# Designing a minibinder against a thioredoxin-dependent peroxiredoxin

The target is a thioredoxin-dependent peroxiredoxin from Chloroflexota, possibly a single domain of it.

Target sequence: MTTHPLHPNHAIALPVPTAVPPFTLHDTDGRPYSPTQLPADKPLILVFYRGDWCPYCQLQMHQLSQVYEQIVARGADIWAISPQTQAENQAFRAKRNIPFPILGDETLTVIREWGLEDELDPDDEHIPYPTTYIVLNGQTIWRKLGRRKDDRPTPGEIMAALP

Starting binder sequence: SRREALERIYRGSDAEFFLSLSDEDKKFFYAAILDDVKYPISPEAFEGMSSEQKLDILEDALKQIDSSSPRYRAYKELVDGVVAAMQ

Predicted structure:
């Protein structure tokens, strides 16, 4: 029997279940977002991605955009979190017609606090591992830590994990 | 079996990832690369090409990206994976 190695950040990445550390990040229009502003019974999908230059990130955002109405119909919200600038996020969102907010974490404050920074990145781009969380009632309830650029949950896997 | 051995070799590779995609998602990858470099071909013309012609165009499009950029490195890895998936 072959076991998969643990994710490099397994021990430091924000665990499940745990209380979500408070944060406020801003979308491409400068509008503030904080998970504490959502109703307790409303699930929130948080998608940390590497950058618009990454075709795997482009595909992931495209796939999630295609199921956005289904996510909303399930009573959930979805926010993407990007280490890029507000201008880069705005251009990416417009180019790919992404219907949900992209929040900027340019200083990597949330990414580092949640233990998601890819310190092994050979290009030293200061980016997160691709990571998805589901949050409900201020608690993480599900996560997928991506080990590689292509290691992402499918929309179906995310939808199946919603309460 | 030989199929099982090949799948183990490709597990976690760009080729395995590409092979797992729906036809629609594969079309998205093609379109994204061509759009990013503003490659002068219509989506209809590209869609009608053979797999070999599509690969030639993708490799040509890659040459138009700054080879020192993270975008080039990411797209080169993807294109190499697509080529491997077609083998």
């Amino acid at each position: 029997m072959t076991t998969h190695p643990l994710h490099p950040n397994h021990a430091i990445a924000l665990p499940v279940p745990t209380a979500v550390p408070p944060f406020t990040l801003h979308d491409t229009d400068g509008r503030p977002y904080s998970p504490t502003q959502l109703p307790a019974d409303k699930p929130l999908i948080l998608v940390f991605y590497r950058g618009d230059w990454c075709p795997y990130c482009q595909l992931q955002m495209h796939q999630l955009s295609q199921v956005y109405e289904q996510i909303v119909a399930r009573g959930a919200d979805i926010w993407a979190i990007s280490p890029q600038t507000q201008a880069e996020n705005q251009a990416f969102r417009a180019k790919r017609n992404i219907p949900f907010p992209i929040l900027g974490d340019e200083t990597l404050t949330v990414i580092r606090e949640w233990g998601l920074e890819d310190e092994l990145d050979p290009d030293d781009e200061h980016i997160p591992y691709p990571t998805t969380y589901i949050v409900l009632n201020g608690q993480t309830i599900w996560r997928k830590l991506g080990r590689r650029k292509d290691d992402r949950p499918t929309p179906g896997e995310i939808m199946a994990a919603l309460p | 079996s030989r199929r099982e051995a090949l799948e183990r070799i490709y597990r976690g590779s760009d080729a395995e990832f590409f092979l797992s995609l729906s036809d629609e998602d594969k079309k998205f990858f093609y379109a994204a690369i061509l759009d990013d470099v503003k490659y002068p071909i219509s989506p209809e013309a590209f869609e009608g090409m053979s797999s070999e012609q599509k690969l030639d165009i993708l490799e040509d499009a890659l040459k138009q990206i700054d080879s020192s950029s993270p975008r080039y490195r990411a797209y080169k890895e993807l294109v190499d994976g697509v080529v491997a998936a077609m083998q």

None of these binders has been made or tested, so every structure and binding effect here is a prediction.

## Round 1: R73Q

Binder R73, on helix 5, rests against target D123 and forms a salt bridge with it. With R73Q, the binder is predicted to bind more weakly than the starting design.

The variant has no reliable docked position, so its contacts can't be read. Glutamine is polar but shorter and uncharged, making the lost charge pair the likely cause.

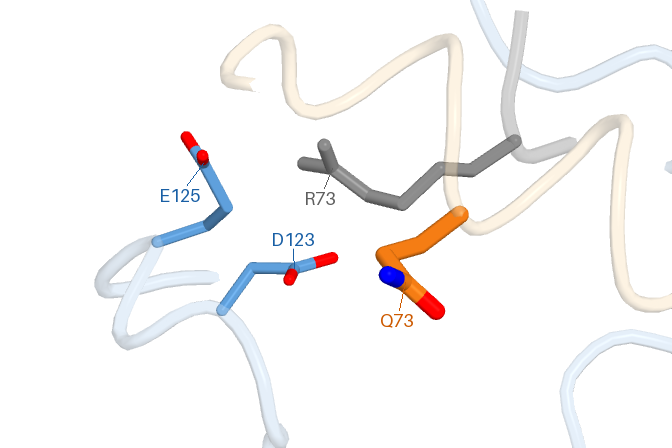
R73Q near target D123 and E125, with the old side chain in gray, the new one in orange and target residues in blue. Each close-up shows one of several predicted models, with close polar atoms joined by dashes; a bond that most other predictions lack is treated as absent in the text.

## Round 2: R73F

R73F puts an aromatic ring in place of the same arginine that pairs with target D123. It underperforms the starting design in silico.

The model can't settle on a binding mode. Phenylalanine offers bulk but no charge, which probably suits this acidic loop poorly.

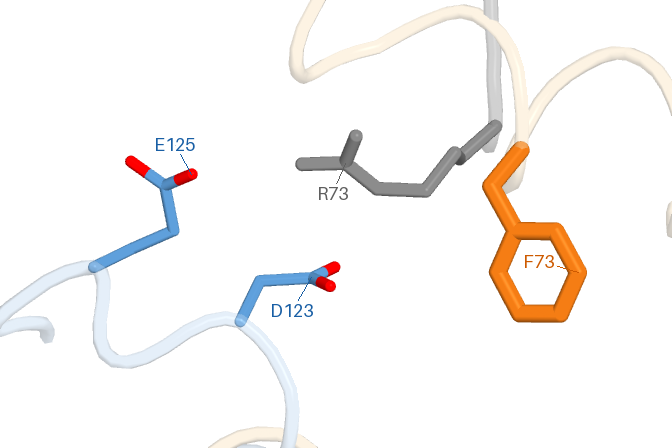
R73F beside target D123 and E125, with the variant laid onto the earlier design's pose.

## Round 3: F29Y, D36T and R71S

On binder helix 2, F29 contacts target P55 and L59, while D36 hydrogen-bonds to target Q58 and pairs with K95. Binder R71, on helix 5, forms a salt bridge with target D52 and lies against W53. The triple variant is inferior by the score, and the starting design remains the current lead.

Its placement is uncertain. Removing two salt bridges and adding a hydroxyl at a hydrophobic contact could each hurt, and this round can't separate them.

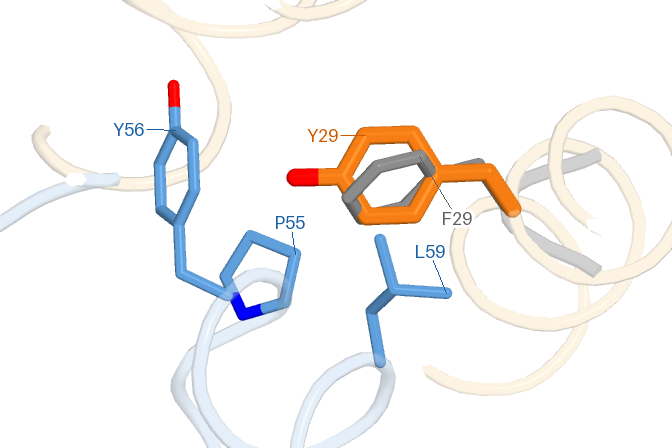
F29Y with target P55, Y56 and L59.

## Round 4: D36Q

D36Q changes only the binder aspartate that engages target Q58 and K95. The model rates this variant far less likely to bind.

No dependable complex emerges. Glutamine can still hydrogen-bond, so the missing negative charge opposite K95 is a reasonable suspect, though the extra length may also matter.

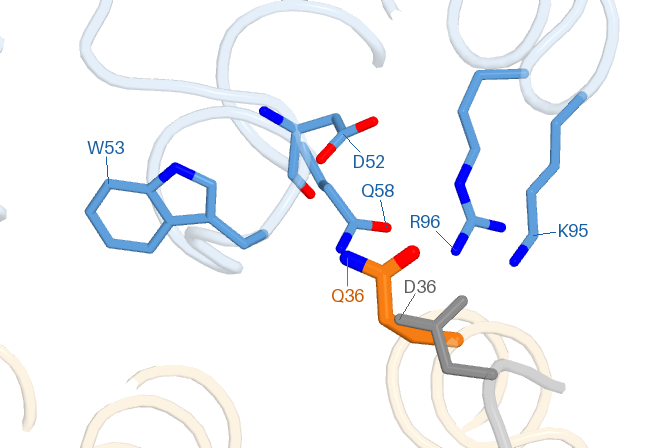
D36Q, laid onto the earlier design's pose, with target D52, W53, Q58, K95 and R96.

## Round 5: F28Q

Binder F28, on helix 2, sits against four helical target residues: Q58, L59, H62 and R96. F28Q is computed to be strongly unfavorable.

The binder no longer docks convincingly. A broad, nonpolar ring can cover the leucine and the neighboring side-chain stems, which a flexible amide presumably cannot.

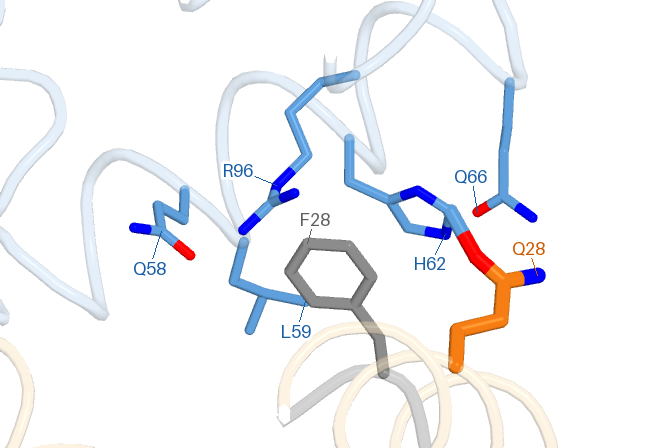
F28Q among target Q58, L59, H62, Q66 and R96.

## Round 6: Y10Q

Binder Y10, on helix 1, has no consistent contact with the target. Y10Q outperforms the starting design in silico and becomes the current lead.

Q10 only grazes the target loop at R148, K149 and D150. A smaller polar residue may fit better beside that charged loop, but such light contacts don't really explain the gain.

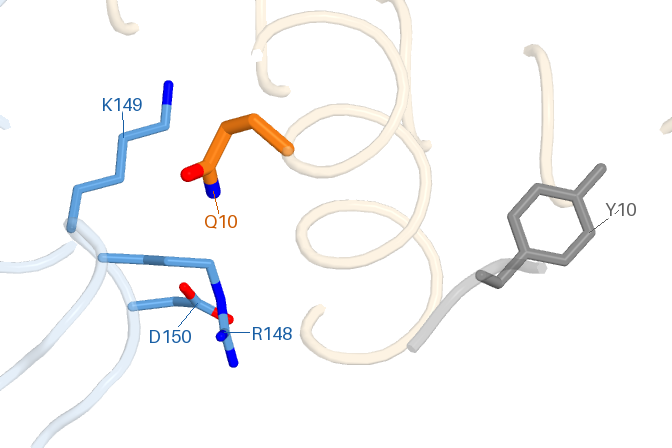
Y10Q near target R148, K149 and D150, with the old binder laid onto the new pose.

## Round 7: R73D

In the current lead, binder R73 forms salt bridges with both target D123 and E125. R73D reverses its charge, and the variant is predicted to bind much more weakly.

There is no trustworthy pose to inspect, but an aspartate facing two carboxylates should be repelled. Neutral replacements cost something and an acidic one costs more, which suggests this site needs positive charge.

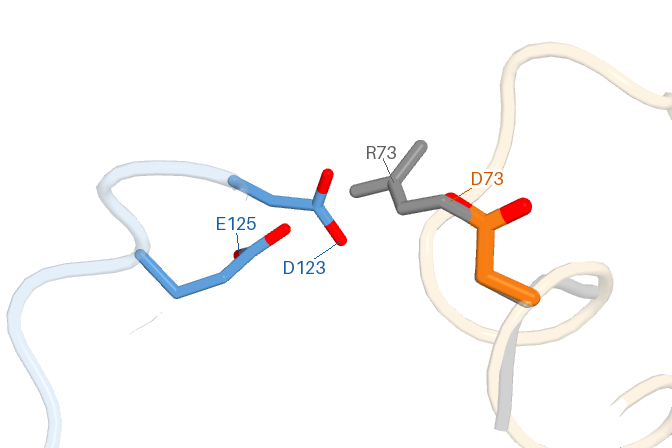
R73D opposite target D123 and E125.

## Round 8: F29M and P70K

Binder F29 lies against target P55 and L59, and binder P70, on helix 5, against target W53 and E125. Together, F29M and P70K are superior by the score, and both go into the current lead.

M29 keeps the old contacts and adds target Y56. K70 touches target W53 and D124, while binder R71 gains a hydrogen bond to the backbone of target D52. Methionine may mold better to the helix surface, and lysine may suit the acidic loop, but neither can be credited alone.

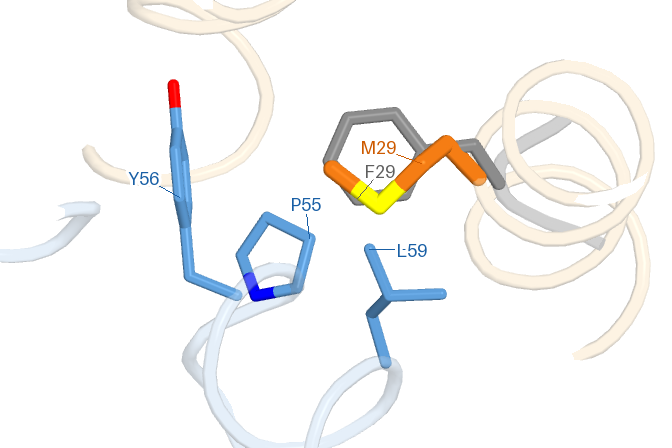
F29M against target P55, Y56 and L59.

## Round 9: E77R

Binder E77, on helix 5, makes a salt bridge with target K149. E77R leaves predicted binding about unchanged, so the current lead keeps E77.

R77 pairs with target D123 but also sits near the like charge of K149. The new attraction plausibly just offsets the lost bridge and added repulsion.

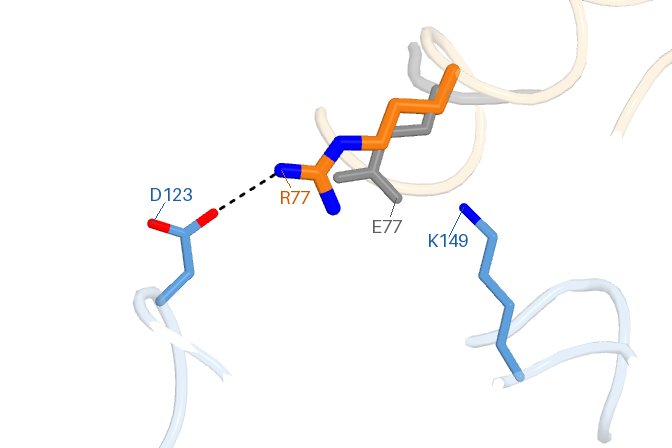
E77R with target D123 and K149.

## Round 10: M29G and R71S

Binder M29 contacts target P55, Y56 and L59. Binder R71 leans on target W53 and holds D52 through a salt bridge and a backbone hydrogen bond. Combining M29G with R71S proves highly unfavorable in the calculation.

The model finds no clear arrangement for the complex. Glycine removes a side chain and tends to loosen helices, while serine lacks arginine's reach and charge. Either could be responsible.

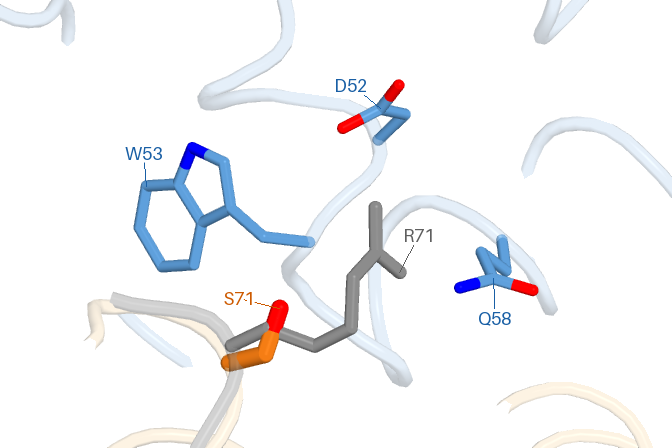
R71S near target D52, W53 and Q58.

## Round 11: M29R

M29R alone replaces the binder methionine lying across target P55, Y56 and L59. The variant is predicted to bind more tightly and takes over as the current lead.

R29 retains only the Y56 contact, while binder R73 picks up a salt bridge to target E125. Arginine can lie favorably against an aromatic ring, and the binder may shift slightly, but those explanations are tentative.

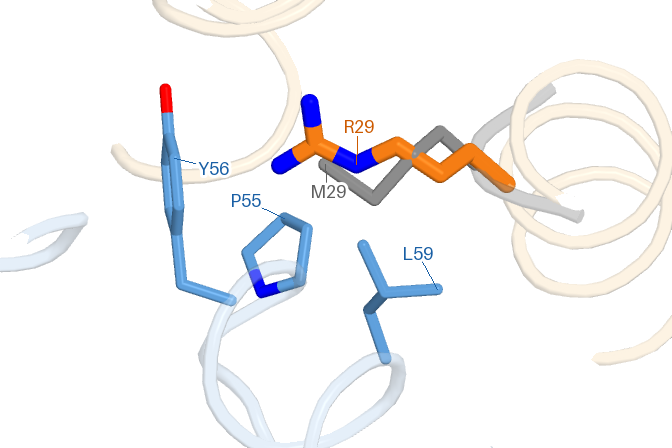
M29R beside target P55, Y56 and L59.

## Round 12: S13Y, D14E and E59Y

On binder helix 1, S13 brushes target R148 and D150, and D14 hydrogen-bonds to target Y56 and pairs with K149. Binder E59, on helix 4, makes no lasting target contact. By the model, the triple variant is more likely to bind, and all three edits carry forward.

Y13 rests against target R148, E14 keeps the Y56 hydrogen bond without the salt bridge, and binder Y59 stays off the interface. Binder R3 now pairs with target D123, and binder Q10 meets target K149. In exchange, binder R29 largely lets go of target Y56, R71 loses its backbone bond to target D52, and A74 leaves target W53. Closer engagement of helix 1 may explain the gain, though no single edit is isolated.

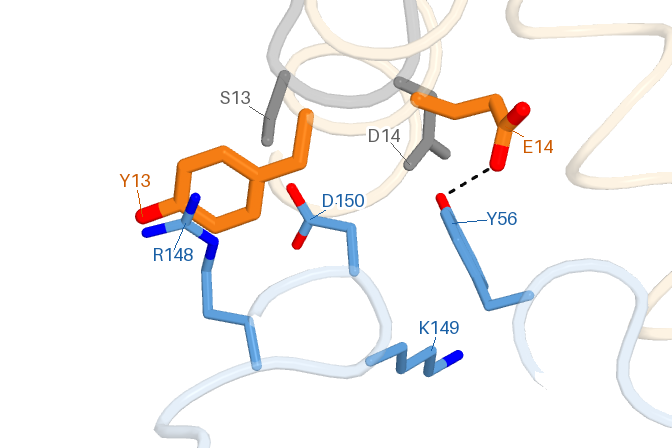
D14E and S13Y with target Y56, R148, K149 and D150.

## Round 13: R29M

Binder R29 now makes only glancing contact with target P55, Y56 and L59. R29M restores methionine there and underperforms the current lead by a wide margin in silico.

M29 settles against target P55 and L59. Binder E14 pairs with target K149, R71 regains its backbone bond to target D52, and A74 trades target P55 for W53. These contacts don't explain the drop, but the preference for arginine over methionine now holds in two backgrounds.

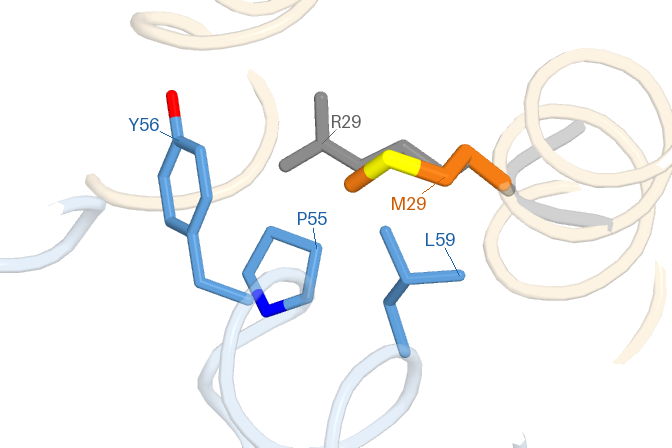
R29M with target P55, Y56 and L59.

## Round 14: E77Q

E77Q neutralizes the binder glutamate paired with target K149. The variant is about level with the current lead by the score and isn't kept.

Q77 hydrogen-bonds to the same lysine. Given the similar result with arginine, this position seems to tolerate long polar residues regardless of charge.

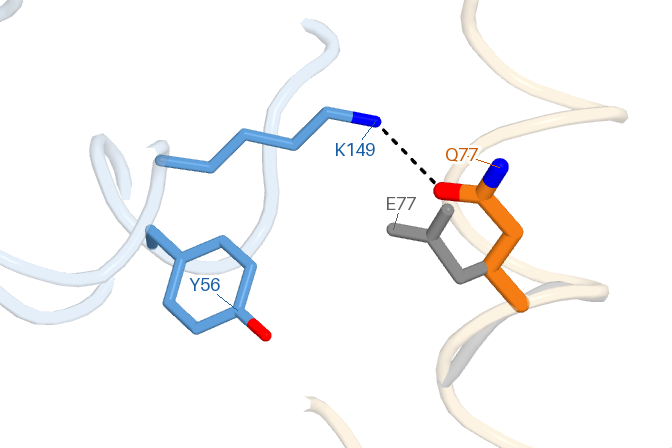
E77Q near target Y56 and K149.

## Round 15: F28Q

F28Q is tried on the current lead, where binder F28 covers target Q58, L59 and H62. Predicted binding is far weaker.

As in round 5, the docking becomes unreliable. The edits accumulated elsewhere apparently can't make up for losing this ring.

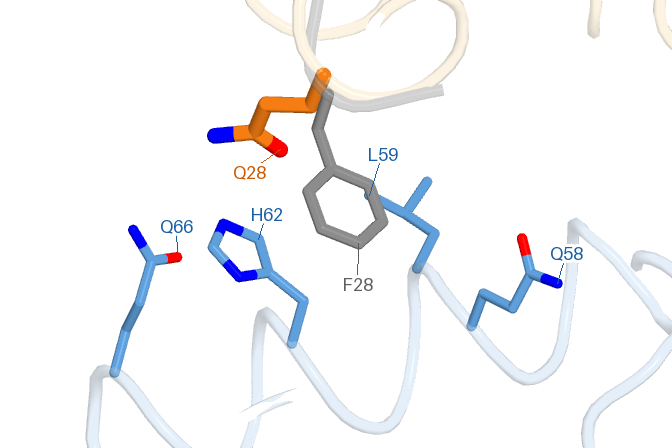
F28Q, laid onto the earlier design's pose, with target Q58, L59, H62 and Q66.

## Round 16: S67P, E77Q and L78F

Binder S67 is in a loop with no regular target contact. On binder helix 5, E77 pairs with target K149 and L78 sits against target P55. The combination is less likely to bind, according to the model, and is dropped.

P67 stays clear of the target, and Q77 hydrogen-bonds to K149. F78 only skims P55, which binder R29 now contacts. Since E77Q alone makes little difference, suspicion falls on a poorly fitting phenylalanine or a loop stiffened by proline.

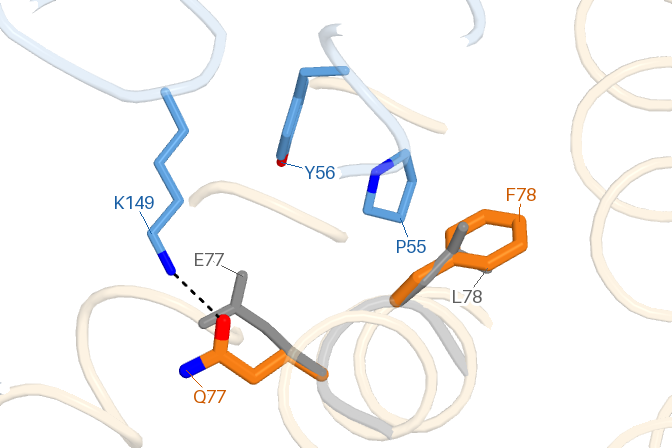
E77Q and L78F with target P55, Y56 and K149.

## Round 17: Q53K

Binder Q53, on helix 4, has no persistent contact with the target. Q53K is computed to be roughly neutral, and the current lead stands.

K53 doesn't engage the target either, so its charge presumably has little to act on.

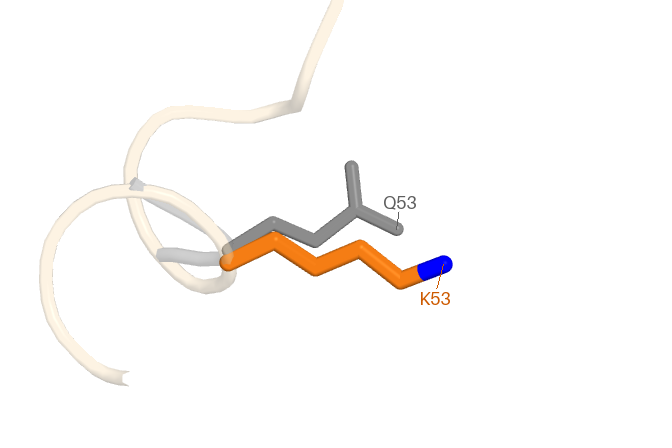
Q53K, with no target residue close enough to be drawn.

## Round 18: A32Q

Binder A32, on helix 2, lightly touches target Q58 and R96. A32Q is inferior to the current lead by the score and isn't adopted.

Q32 lies against target R96, yet the closer contact brings no benefit. The larger side chain may crowd the space between binder F28 and D36, although the contacts don't establish that.

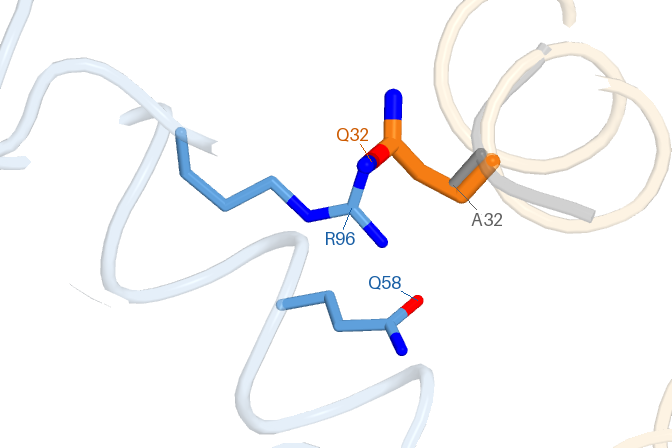
A32Q beside target Q58 and R96.

## The final design

The best design overall comes from round 12 and carries Y10Q, S13Y, D14E, F29R, E59Y and P70K. It is predicted to bind far more tightly than the starting design, with a confidently modelled interface.

Final binder sequence: SRREALERIQRGYEAEFFLSLSDEDKKFRYAAILDDVKYPISPEAFEGMSSEQKLDILYDALKQIDSSSKRYRAYKELVDGVVAAMQ

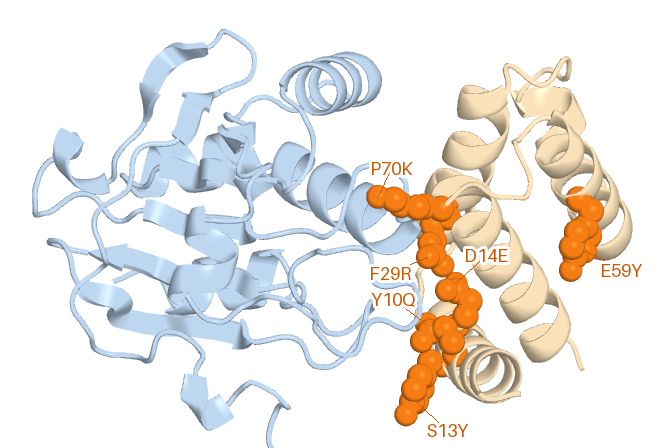
The whole final complex, with the target in pale blue, the binder in pale orange and side chains that differ from the start as orange spheres.

## What this target wants from a binder

The predictions favor nonpolar coverage of the target helix spanning P55 to H62, surrounded by matched charges. Binder F28 supplies an aromatic ring over target Q58, L59 and H62, and glutamine is a poor substitute. Binder A74, Y75 and L78 cover target P55, while F17 and D25 meet target L59, though none of these five is tested alone.

The target's acidic patch favors positive side chains, most clearly binder R73 facing D123 and E125. In the final model, binder R3 and K70 join it, and R71 pairs with target D52 beside W53. Across the interface, target K95 and R96 favor an acid at binder position 36.

On binder helix 1, the model prefers glutamine to tyrosine at position 10, where it ends up contacting target Y56 and K149. Y13 and E14 meet target R148 and Y56, but are supported only as part of a combined edit. Arginine is favored over methionine at binder position 29 for reasons the contacts leave unclear, while positions 53 and 77 tolerate the polar swaps tried.

The predictions argue against removing the F28 ring, neutralizing D36, neutralizing or reversing R73, or enlarging A32 to glutamine.